# Editing an antibody Fv against a ParB-like protein

The target was a ParB-like protein from Bradyrhizobium diazoefficiens, possibly a single domain of it. The binding site lay across several strands and their adjoining loops, and offered a mixture of acidic, basic, polar and hydrophobic side chains. All structures and outcomes below were predicted by computation, and none was checked by experiment.

Target: MAQIGTFTRAEDGSYTGTIKTLLLNIKVRFLPTEPSDNEKAPDLRVMAGNVEIGAAWQRTSKENTVYHSVKLDDPSFPAPIYANLVAVDDGYALVWSR

Starting Fv: VH: EVKLHQSGAELVNPGASVKISCKAPGYSIKGAWIEWVKQRPGHGLEWIGEIEGSTGNTNYNEKFKDKATFTADTSSNTAYMQLSSLTSDDSAVYYCAKDFYGYWGQGTTVTVSS VL: DIELTQSPSSMYASLGERVTITCKASQDISEFFNWFQQKPGKSPKTLIYHTSKLKDGVPSRFSGSGSGQDYSLIISSLEFEDMGIYYCLQEGQYYSTFGGGTKLELK

Here is the predicted structure of the unmutated complex.
């Protein structure tokens, strides 16, 4: 488990921050999607500038805390990256797990 | 709802340096991009660059990369811009902002005497 | 580099009039497009972010729209307090660009 990003939340429900890994050091935004009848549709799009690099789904933990399950998937990645966007004391962290 | 507070006006000699502070009381600069903007009297807004508080990552407008240097201190919750080798063209009001969809600082006037 | 051409550079309008200010980008840009208002001697104030999102505390007469290269700020019914200078901004991954500004004066 490793933190790979730090984010702040805006009034519109978007998140802005940075993803930093060995190969990534980029500004990233999580943007709310339009409402959908499809329960499998993502709640957030993950953007790096003009490039959509992933999606996120709102989840509720067993402790009744809200978080987002995040999938990052871009042709430049050897495999998709899965992480959780979780609240922390000073904002939001993107936490990676295998 | 939370305002940014900038350091006070500066009157400086040509060739000197000045360091402007931008403090974010009531919230952390971690995960935030602090933007720096120049406005000469009678002119529009000009983007100088930005710094991300937790990583120290910076992006500079190429025009200012040899003029401005950004730093951030998360323990004091303060971002800084140092302007070097000042000339009369550097006389301006300088603003900081927390992300361009947040709040702006009150501005810091720098006057370079001739 | 991305350039923003903001139009008009200045204008006069009457109270109650619908006002439209435009910015045209030199190439397609993202939805990370913002509008600011600046009154004389004051800091800029965020009006619109992410193309169309109204900043809290900004009157609902302000709206934004656009995509690709073409973006607009609309004031549906001009009020006296709306006089000032308006700026657009595009946010890129590594570089942000302001438009040249629009001075809005009461007719």
């Amino acid at each position: 488990m490793a933190q790979i990003g730090t984010f702040t939340r805006a009034e519109d429900g978007s998140y802005t921050g940075t993803i930093k890994t060995l190969l990534l050091n980029i500004k990233v935004r999580f943007l709310p999607t339009e409402p959908s009848d499809n329960e499998k549709a993502p709640d957030l799009r993950v953007m790096a500038g003009n490039v959509e690099i992933g999606a996120a789904w709102q989840r509720t933990s067993k402790e009744n805390t809200v978080y987002h399950s995040v999938k990052l998937d871009d042709p430049s990645f050897p495999a998709p990256i899965y992480a959780n966007l979780v609240a922390v004391d000073d904002g939001y962290a993107l936490v990676w797990s295998r | 709802e939370v305002k940014l507070h900038q350091s006070g006006a500066e009157l400086v000699n040509p060739g000197a340096s000045v360091k402007i502070s931008c403090k974010a009381p009531g919230y952390s600069i971690k995960g935030a991009w602090i933007e720096w903007v120049k406005q000469r009297p009678g002119h529009g807004l000009e983007w100088i660059g930005e710094i991300e508080g937790s990583t120290g990552n910076t992006n500079y407008n190429e025009k200012f990369k040899d003029k401005a240097t950004f730093t951030a201190d998360t323990s004091s919750n303060t971002a800084y811009m140092q302007l070097s080798s000042l000339t009369s063209d550097d006389s301006a009001v300088y603003y900081c902002a927390k992300d361009f969809y947040g709040y702006w600082g009150q501005g810091t006037t720098v006057t370079v005497s001739s | 580099d991305i350039e923003l051409t903001q139009s008009p550079s200045s204008m006069y309008a009457s109270l109650g009039e619908r006002v439209t200010i435009t910015c045209k980008a030199s190439q397609d840009i993202s939805e990370f497009f913002n509008w600011f208002q600046q009154k004389p001697g004051k800091s800029p104030k965020t009006l619109i972010y992410h193309t169309s999102k109204l900043k809290d505390g900004v009157p609902s007469r302000f709206s934004g729209s656009g995509s690709g290269q073409d973006y607009s700020l609309i004031i549906s019914s001009l009020e006296f307090e709306d006089m000032g200078i308006y700026y657009c901004l595009q946010e890129g991954q590594y570089y942000s660009t302001f438009g040249g500004g629009t001075k809005l004066e009461l007719k």

Binder residues are marked HC (heavy chain) or LC (light chain), and unmarked residues belong to the target. Numbering is sequential along each chain. Each step edited the running best, which was initially the starting Fv.

## Step 1: HC Y101→F, LC K53→G

HC Y101, in CDR-H3, lay against A10 and T16 and hydrogen-bonded to T16. LC K53, in CDR-L2, rested on D12. With Y101→F and K53→G swapped in, the Fv was predicted to be a far weaker binder. No reliable pose emerged. Losing the tyrosine hydroxyl or the positive charge beside D12 could have been responsible.

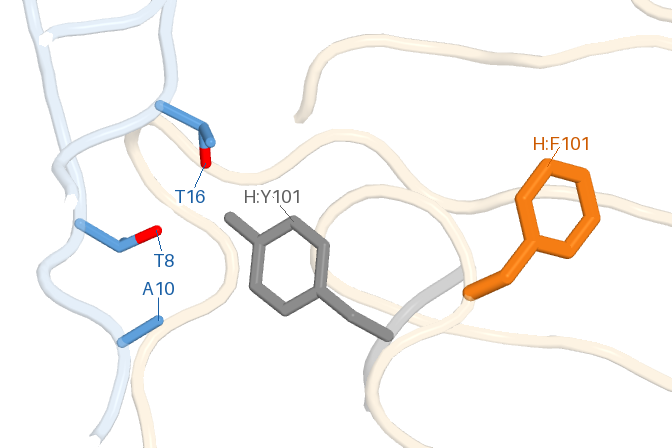
HC Y101→F near T8, A10 and T16, with the old side chain in gray, the new one in orange and target residues in blue. These views use one predicted model apiece and draw its polar contacts as dashes; the discussion ignores those that don't recur across predictions.

## Step 2: HC N57→Y, LC S30→G, LC Y49→W

HC N57, in CDR-H2, hydrogen-bonded to N25. LC S30, in CDR-L1, contacted N50, and the framework residue LC Y49 contacted D12, each with a hydrogen bond involving backbone. Scored against the running best, the variant had much worse predicted binding. It could not be placed confidently, though bulkier rings may have fitted these polar contacts poorly.

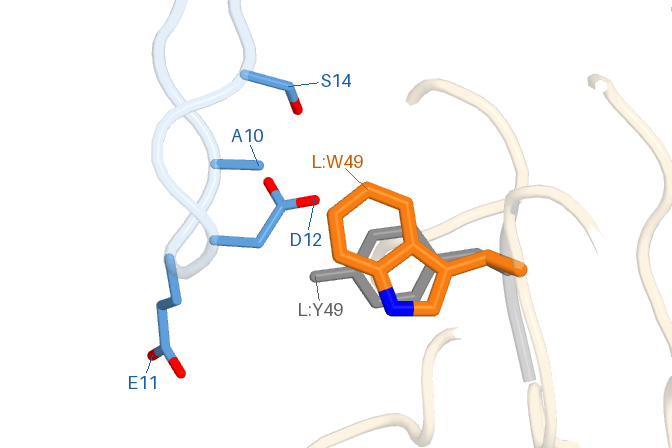
LC Y49→W near A10, E11, D12 and S14.

## Step 3: HC K30→R, HC K98→H, LC D56→N

HC K30, in CDR-H1, only grazed T6, T8 and D90, as HC K98 in CDR-H3 did T8. LC D56, in CDR-L2, hydrogen-bonded to E11 through its backbone but brought a like charge close to it. In silico, the edits raised the predicted affinity, and all were carried forward.

HC R30 formed a salt bridge with D90, while HC H98 remained marginal. LC N56 kept the backbone bond without the negative charge. Elsewhere, HC W33 gained a bond to the G17 backbone and HC T55 settled against T18. Better charge matching was a plausible explanation, although no edit was tested alone.

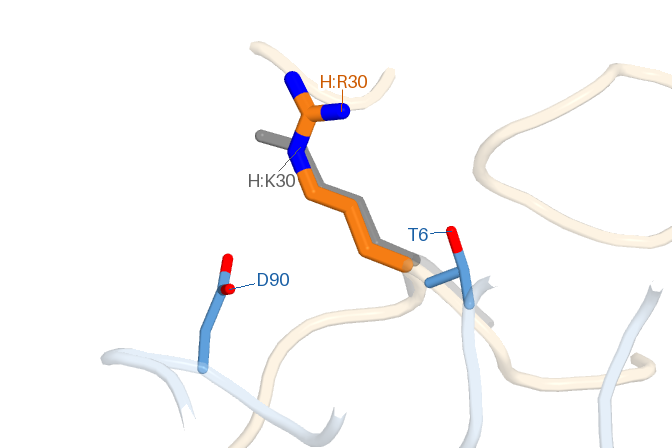
HC K30→R near T6 and D90.

## Step 4: HC S54→M, HC Y101→V, LC S30→G

HC S54, in CDR-H2, lay against T6, and LC S30 against N50. HC Y101 now touched A10 and hydrogen-bonded to T16 and R29. The variant was expected to bind far more weakly than the running best.

HC M54 still met T6, but HC V101 made no lasting contact and LC G30 only brushed N50. The bond from LC H50 to D12 also disappeared. Valine probably lacked the reach of tyrosine, and it had no hydroxyl to offer.

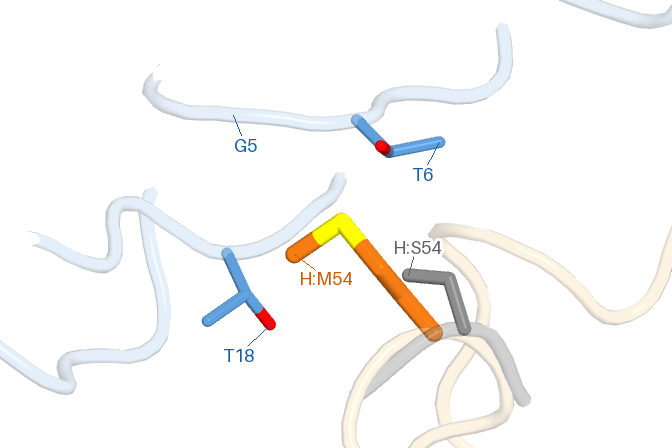
HC S54→M near G5, T6 and T18.

## Step 5: HC R30→K, HC N57→S, LC E31→F

HC R30 paired with D90, and HC N57 bonded to N25. LC E31, in CDR-L1, lay on L31 and formed a salt bridge with R45. These substitutions gave a much weaker predicted binder.

HC K30 kept the D90 salt bridge, so that contact did not require arginine. HC S57 scarcely reached N25, and LC F31 lay against G49 instead. The lost N25 bond and R45 charge pair were the likelier costs.

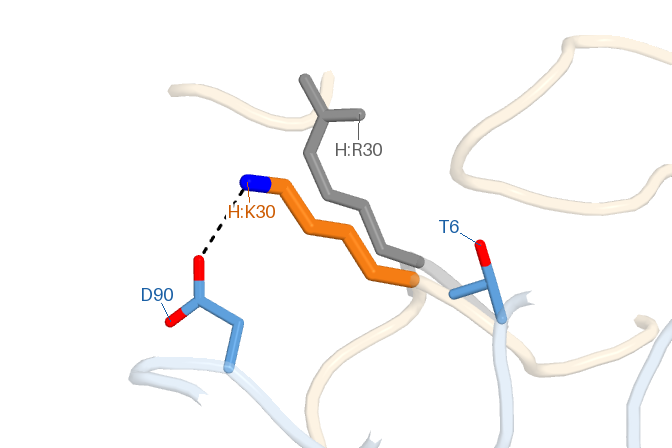
HC R30→K near T6 and D90.

## Step 6: HC W33→Y, LC Y49→G

HC W33, in CDR-H1, rested on K27 and bonded to the G17 backbone. LC Y49 lay against D12 and bonded to its backbone. The variant's computed binding was judged better than that of the running best, and both edits were kept.

HC Y33 packed against G17 and K27 and hydrogen-bonded to T18. LC G49 made no steady contact, but HC Y101 gained contact with E11 and D12, while HC D99 replaced it as the hydrogen-bond partner of T16. Removing the framework ring may have made room for CDR-H3, though its effect could not be separated from the new T18 bond.

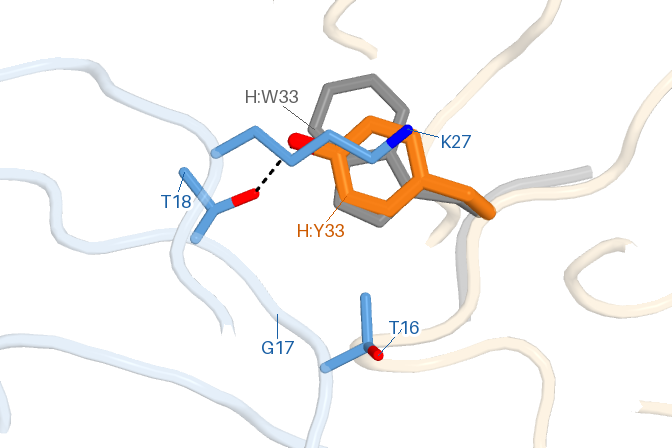
HC W33→Y near T16, G17, T18 and K27.

## Step 7: HC G31→N, HC Y33→D, HC H98→L

HC G31, in CDR-H1, skimmed the strands around T6–T8 and T16–G17. HC Y33 contacted G17, T18 and K27, and HC H98 grazed T8. Modelled affinity fell sharply, and no dependable pose was found. Aspartate probably could not replace the ring's packing, and asparagine may have crowded the strands.

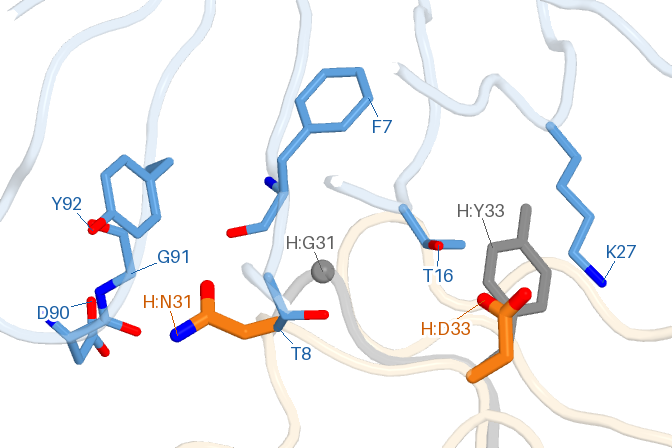
HC G31→N and HC Y33→D, laid onto the earlier design's pose, near F7, T8, T16, K27 and D90.

## Step 8: HC S54→Q, HC N57→Y, LC Q93→L

HC S54 touched T6, and HC N57 bonded to N25. LC Q93, in CDR-L3, hydrogen-bonded to the backbone of K27 and G49. The variant was expected to bind far less tightly than the running best.

HC Q54 added a bond to T6, and LC E91 gained a salt bridge with K27. However, HC Y57 merely packed on N25, and LC L93 on K27, A48 and G49. The lost hydrogen bonds apparently outweighed these gains, since leucine's side chain cannot satisfy backbone polar groups.

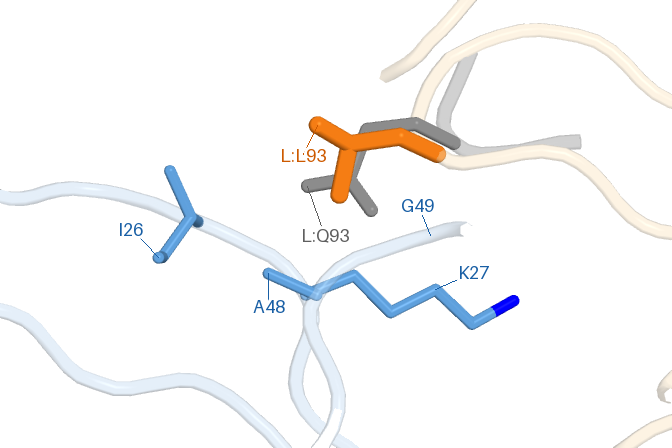
LC Q93→L near I26, K27, A48 and G49.

## Step 9: HC I29→S, HC E52→S

HC I29, in CDR-H1, had no stable target contact, and HC E52, in CDR-H2, only brushed T18. With serine at both positions, the Fv became a far weaker predicted binder with no trustworthy pose. The contacts did not explain this, although the isoleucine may have supported its loop from within.

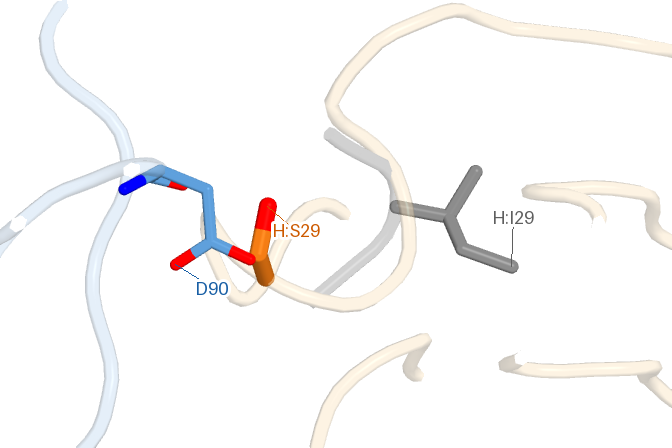
HC I29→S, laid onto the earlier design's pose, with D90.

## Step 10: HC G31→Y, LC K53→N, LC Q93→W

HC G31 sat close to the strands, LC K53 now only grazed D12, and LC Q93 bonded to the K27 and G49 backbone. Against the running best, predicted binding was judged far worse, and the pose was uncertain. Large rings may have been hard to accommodate in place of glycine and glutamine.

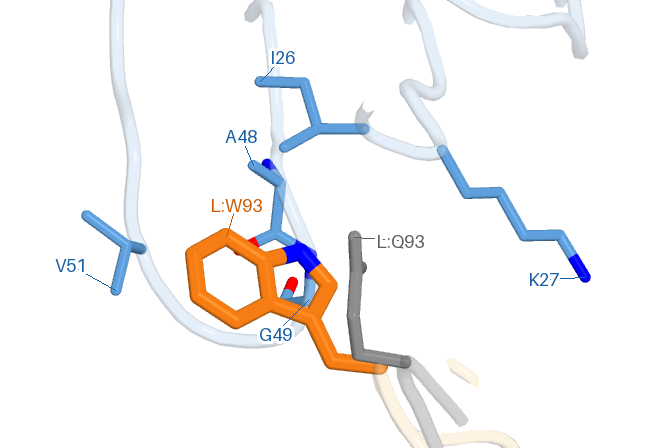
LC Q93→W near I26, K27, A48, G49 and V51.

## Step 11: HC R30→G, HC E50→I, LC N56→F

HC R30 formed a salt bridge with D90, as HC E50 in CDR-H2 did with K27. LC N56 lay against E11 and bonded to it through its backbone. In silico, the edits greatly lowered the predicted affinity and left no convincing pose. Removing the charged partners of D90 and K27 was a likely cause.

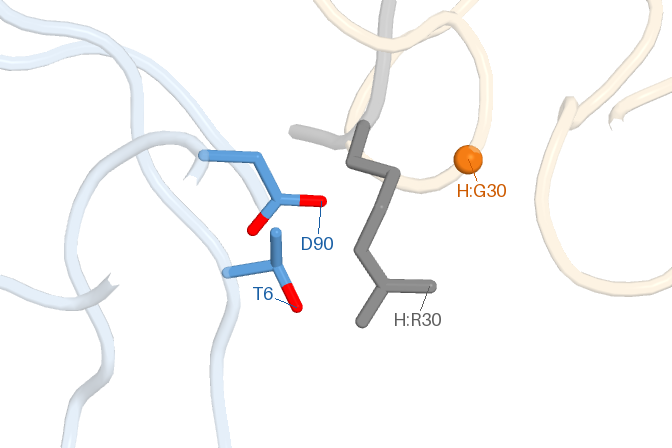
HC R30→G near T6 and D90.

## Step 12: HC Y33→T, LC E31→Y, LC K55→R

HC Y33 contacted G17, T18 and K27, and LC E31 met L31 and R45. LC K55, in CDR-L2, formed a salt bridge with E11. Much weaker binding was expected of this variant, whose placement was unreliable. Arginine preserved the positive charge, so suspicion fell more on the missing HC ring and the lost partner for R45.

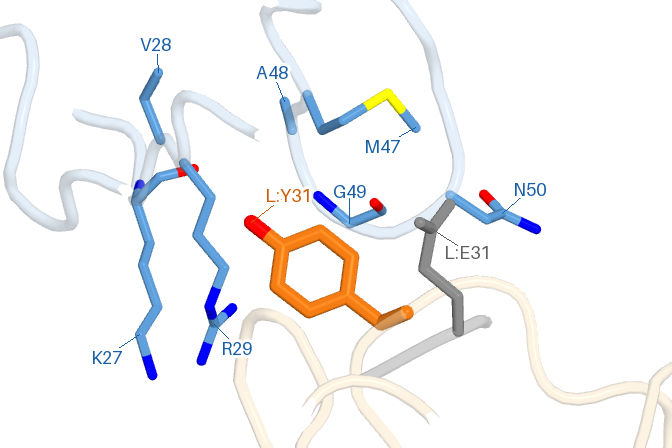
LC E31→Y, laid onto the earlier design's pose, near K27, R29, M47, G49 and N50.

## Step 13: HC G31→N, LC F32→S

HC G31 skimmed the strands, while LC F32, in CDR-L1, packed against R29, L31 and M47. The swaps produced a far weaker binder in the prediction, without a well-defined pose. Serine was probably too small and polar for this largely hydrophobic patch, although the asparagine may also have contributed.

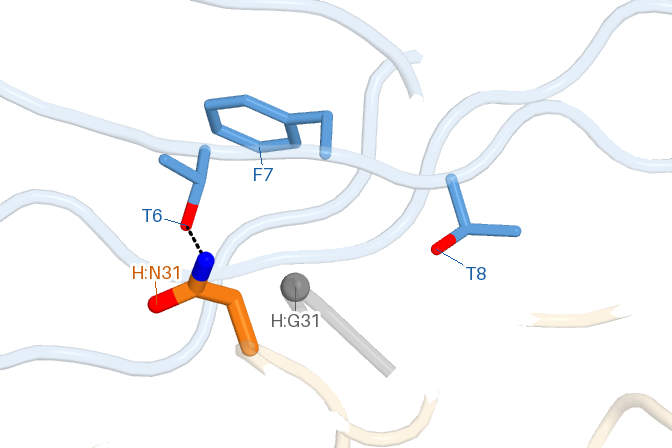
HC G31→N near T6, F7 and T8.

## Step 14: HC R30→Y, HC Y101→N, LC F32→N

HC R30 paired with D90, HC Y101 lay along A10, E11 and D12, and LC F32 covered R29, L31 and M47. The variant's computed binding was rated far below that of the running best.

HC Y30 bonded to Q3 and touched T6, V88 and D90, but made no salt bridge. HC N101 bonded to D12, and LC N32 only grazed R29 and G49. The new hydrogen bonds seemingly could not repay the lost aromatic packing and charge pair.

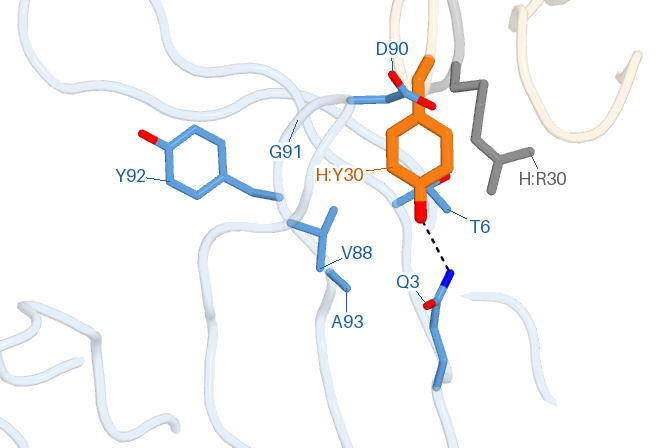
HC R30→Y near Q3, T6, V88 and D90.

## Step 15: HC S28→G, LC F32→Y

HC S28, in CDR-H1, rested against D90, and LC F32 against R29, L31 and M47. These edits were predicted to lower affinity greatly.

The pose shifted, and HC G28 only brushed T8. LC Y32 stayed on R29 but left L31, hydrogen-bonding to the M47 and G49 backbone, while HC Y33 lost its G17 packing and T18 bond. The added hydroxyl may have pulled the Fv out of register, though the glycine could also have loosened CDR-H1.

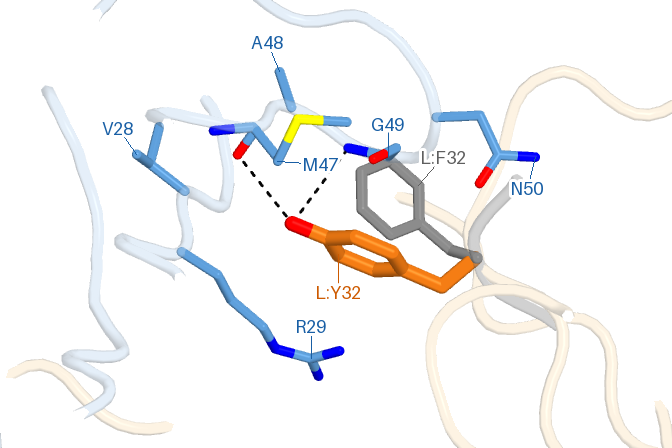
LC F32→Y, with the old binder laid onto the new pose, near R29, M47, G49 and N50.

## Step 16: HC Y101→F, LC G49→Y, LC N56→D

HC Y101 lay along A10, E11 and D12, LC G49 had no steady contact, and LC N56 bonded to E11 through its backbone. The variant was predicted to show weaker binding than the running best, by a clear but not large margin.

LC Y49 regained contact with D12, but HC F101 lost its hold on the target, and HC D99 lost its bond to T16. LC D56 again placed a negative charge beside E11. This was consistent with charge repulsion and with competition between the rings near D12, but isolated neither.

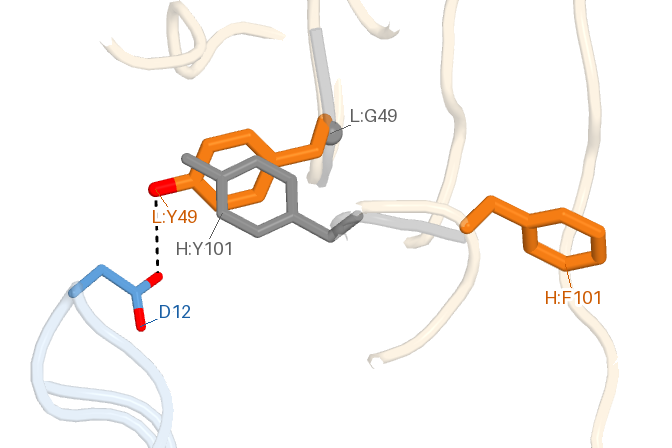
HC Y101→F and LC G49→Y, with the old binder laid onto the new pose, near D12.

## Final design

The best design was the one from step 6, carrying HC K30→R, HC W33→Y, HC K98→H, LC Y49→G and LC D56→N. Its interface was modelled with confidence, and its predicted binding was far better than that of the starting Fv.

Final Fv: VH: EVKLHQSGAELVNPGASVKISCKAPGYSIRGAYIEWVKQRPGHGLEWIGEIEGSTGNTNYNEKFKDKATFTADTSSNTAYMQLSSLTSDDSAVYYCAHDFYGYWGQGTTVTVSS VL: DIELTQSPSSMYASLGERVTITCKASQDISEFFNWFQQKPGKSPKTLIGHTSKLKNGVPSRFSGSGSGQDYSLIISSLEFEDMGIYYCLQEGQYYSTFGGGTKLELK

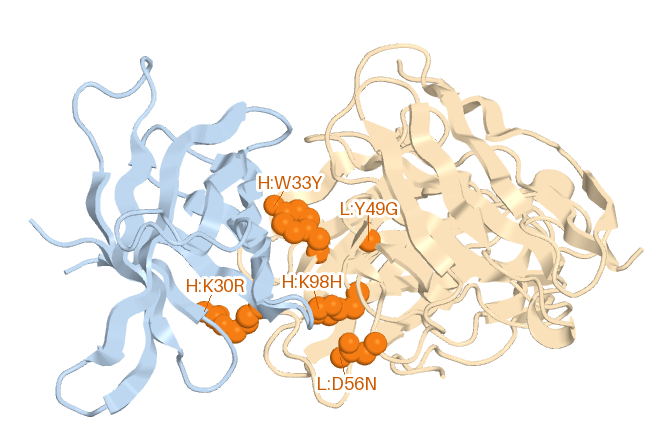
The final complex, with the target in pale blue, the binder in pale orange and side chains that differ from the start as orange spheres.

## What the predictions favored

Because edits came in groups, the preferences at individual positions remained inferences. The predictions favored opposite charges across the site: a basic residue at HC 30 for D90 and at LC 55 for E11, and acidic residues at HC 50 for K27, LC 31 for R45 and LC 91 for R29. Beside E11, neutral asparagine at LC 56 was preferred to aspartate.

They also favored tyrosine at HC 33 against G17, T18 and K27, tyrosine at HC 101 along A10–D12, and phenylalanine at LC 32 on R29, L31 and M47. Polar side chains completed the interface, with HC N57 bonding to N25, HC D99 to T16, LC H50 to D12 and LC Q93 to the K27 and G49 backbone. Glycine suited HC 31, close to the strands, and accompanied the improvement at LC 49.

The changes to avoid, on these predictions, were removing salt bridges, replacing the key rings with small side chains, enlarging HC G31 and trading hydrogen bonds for bulk. Even variants that exchanged phenylalanine and tyrosine at HC 101 or LC 32 fared worse, as did the one that altered HC I29 and HC E52, which made almost no contact with the target.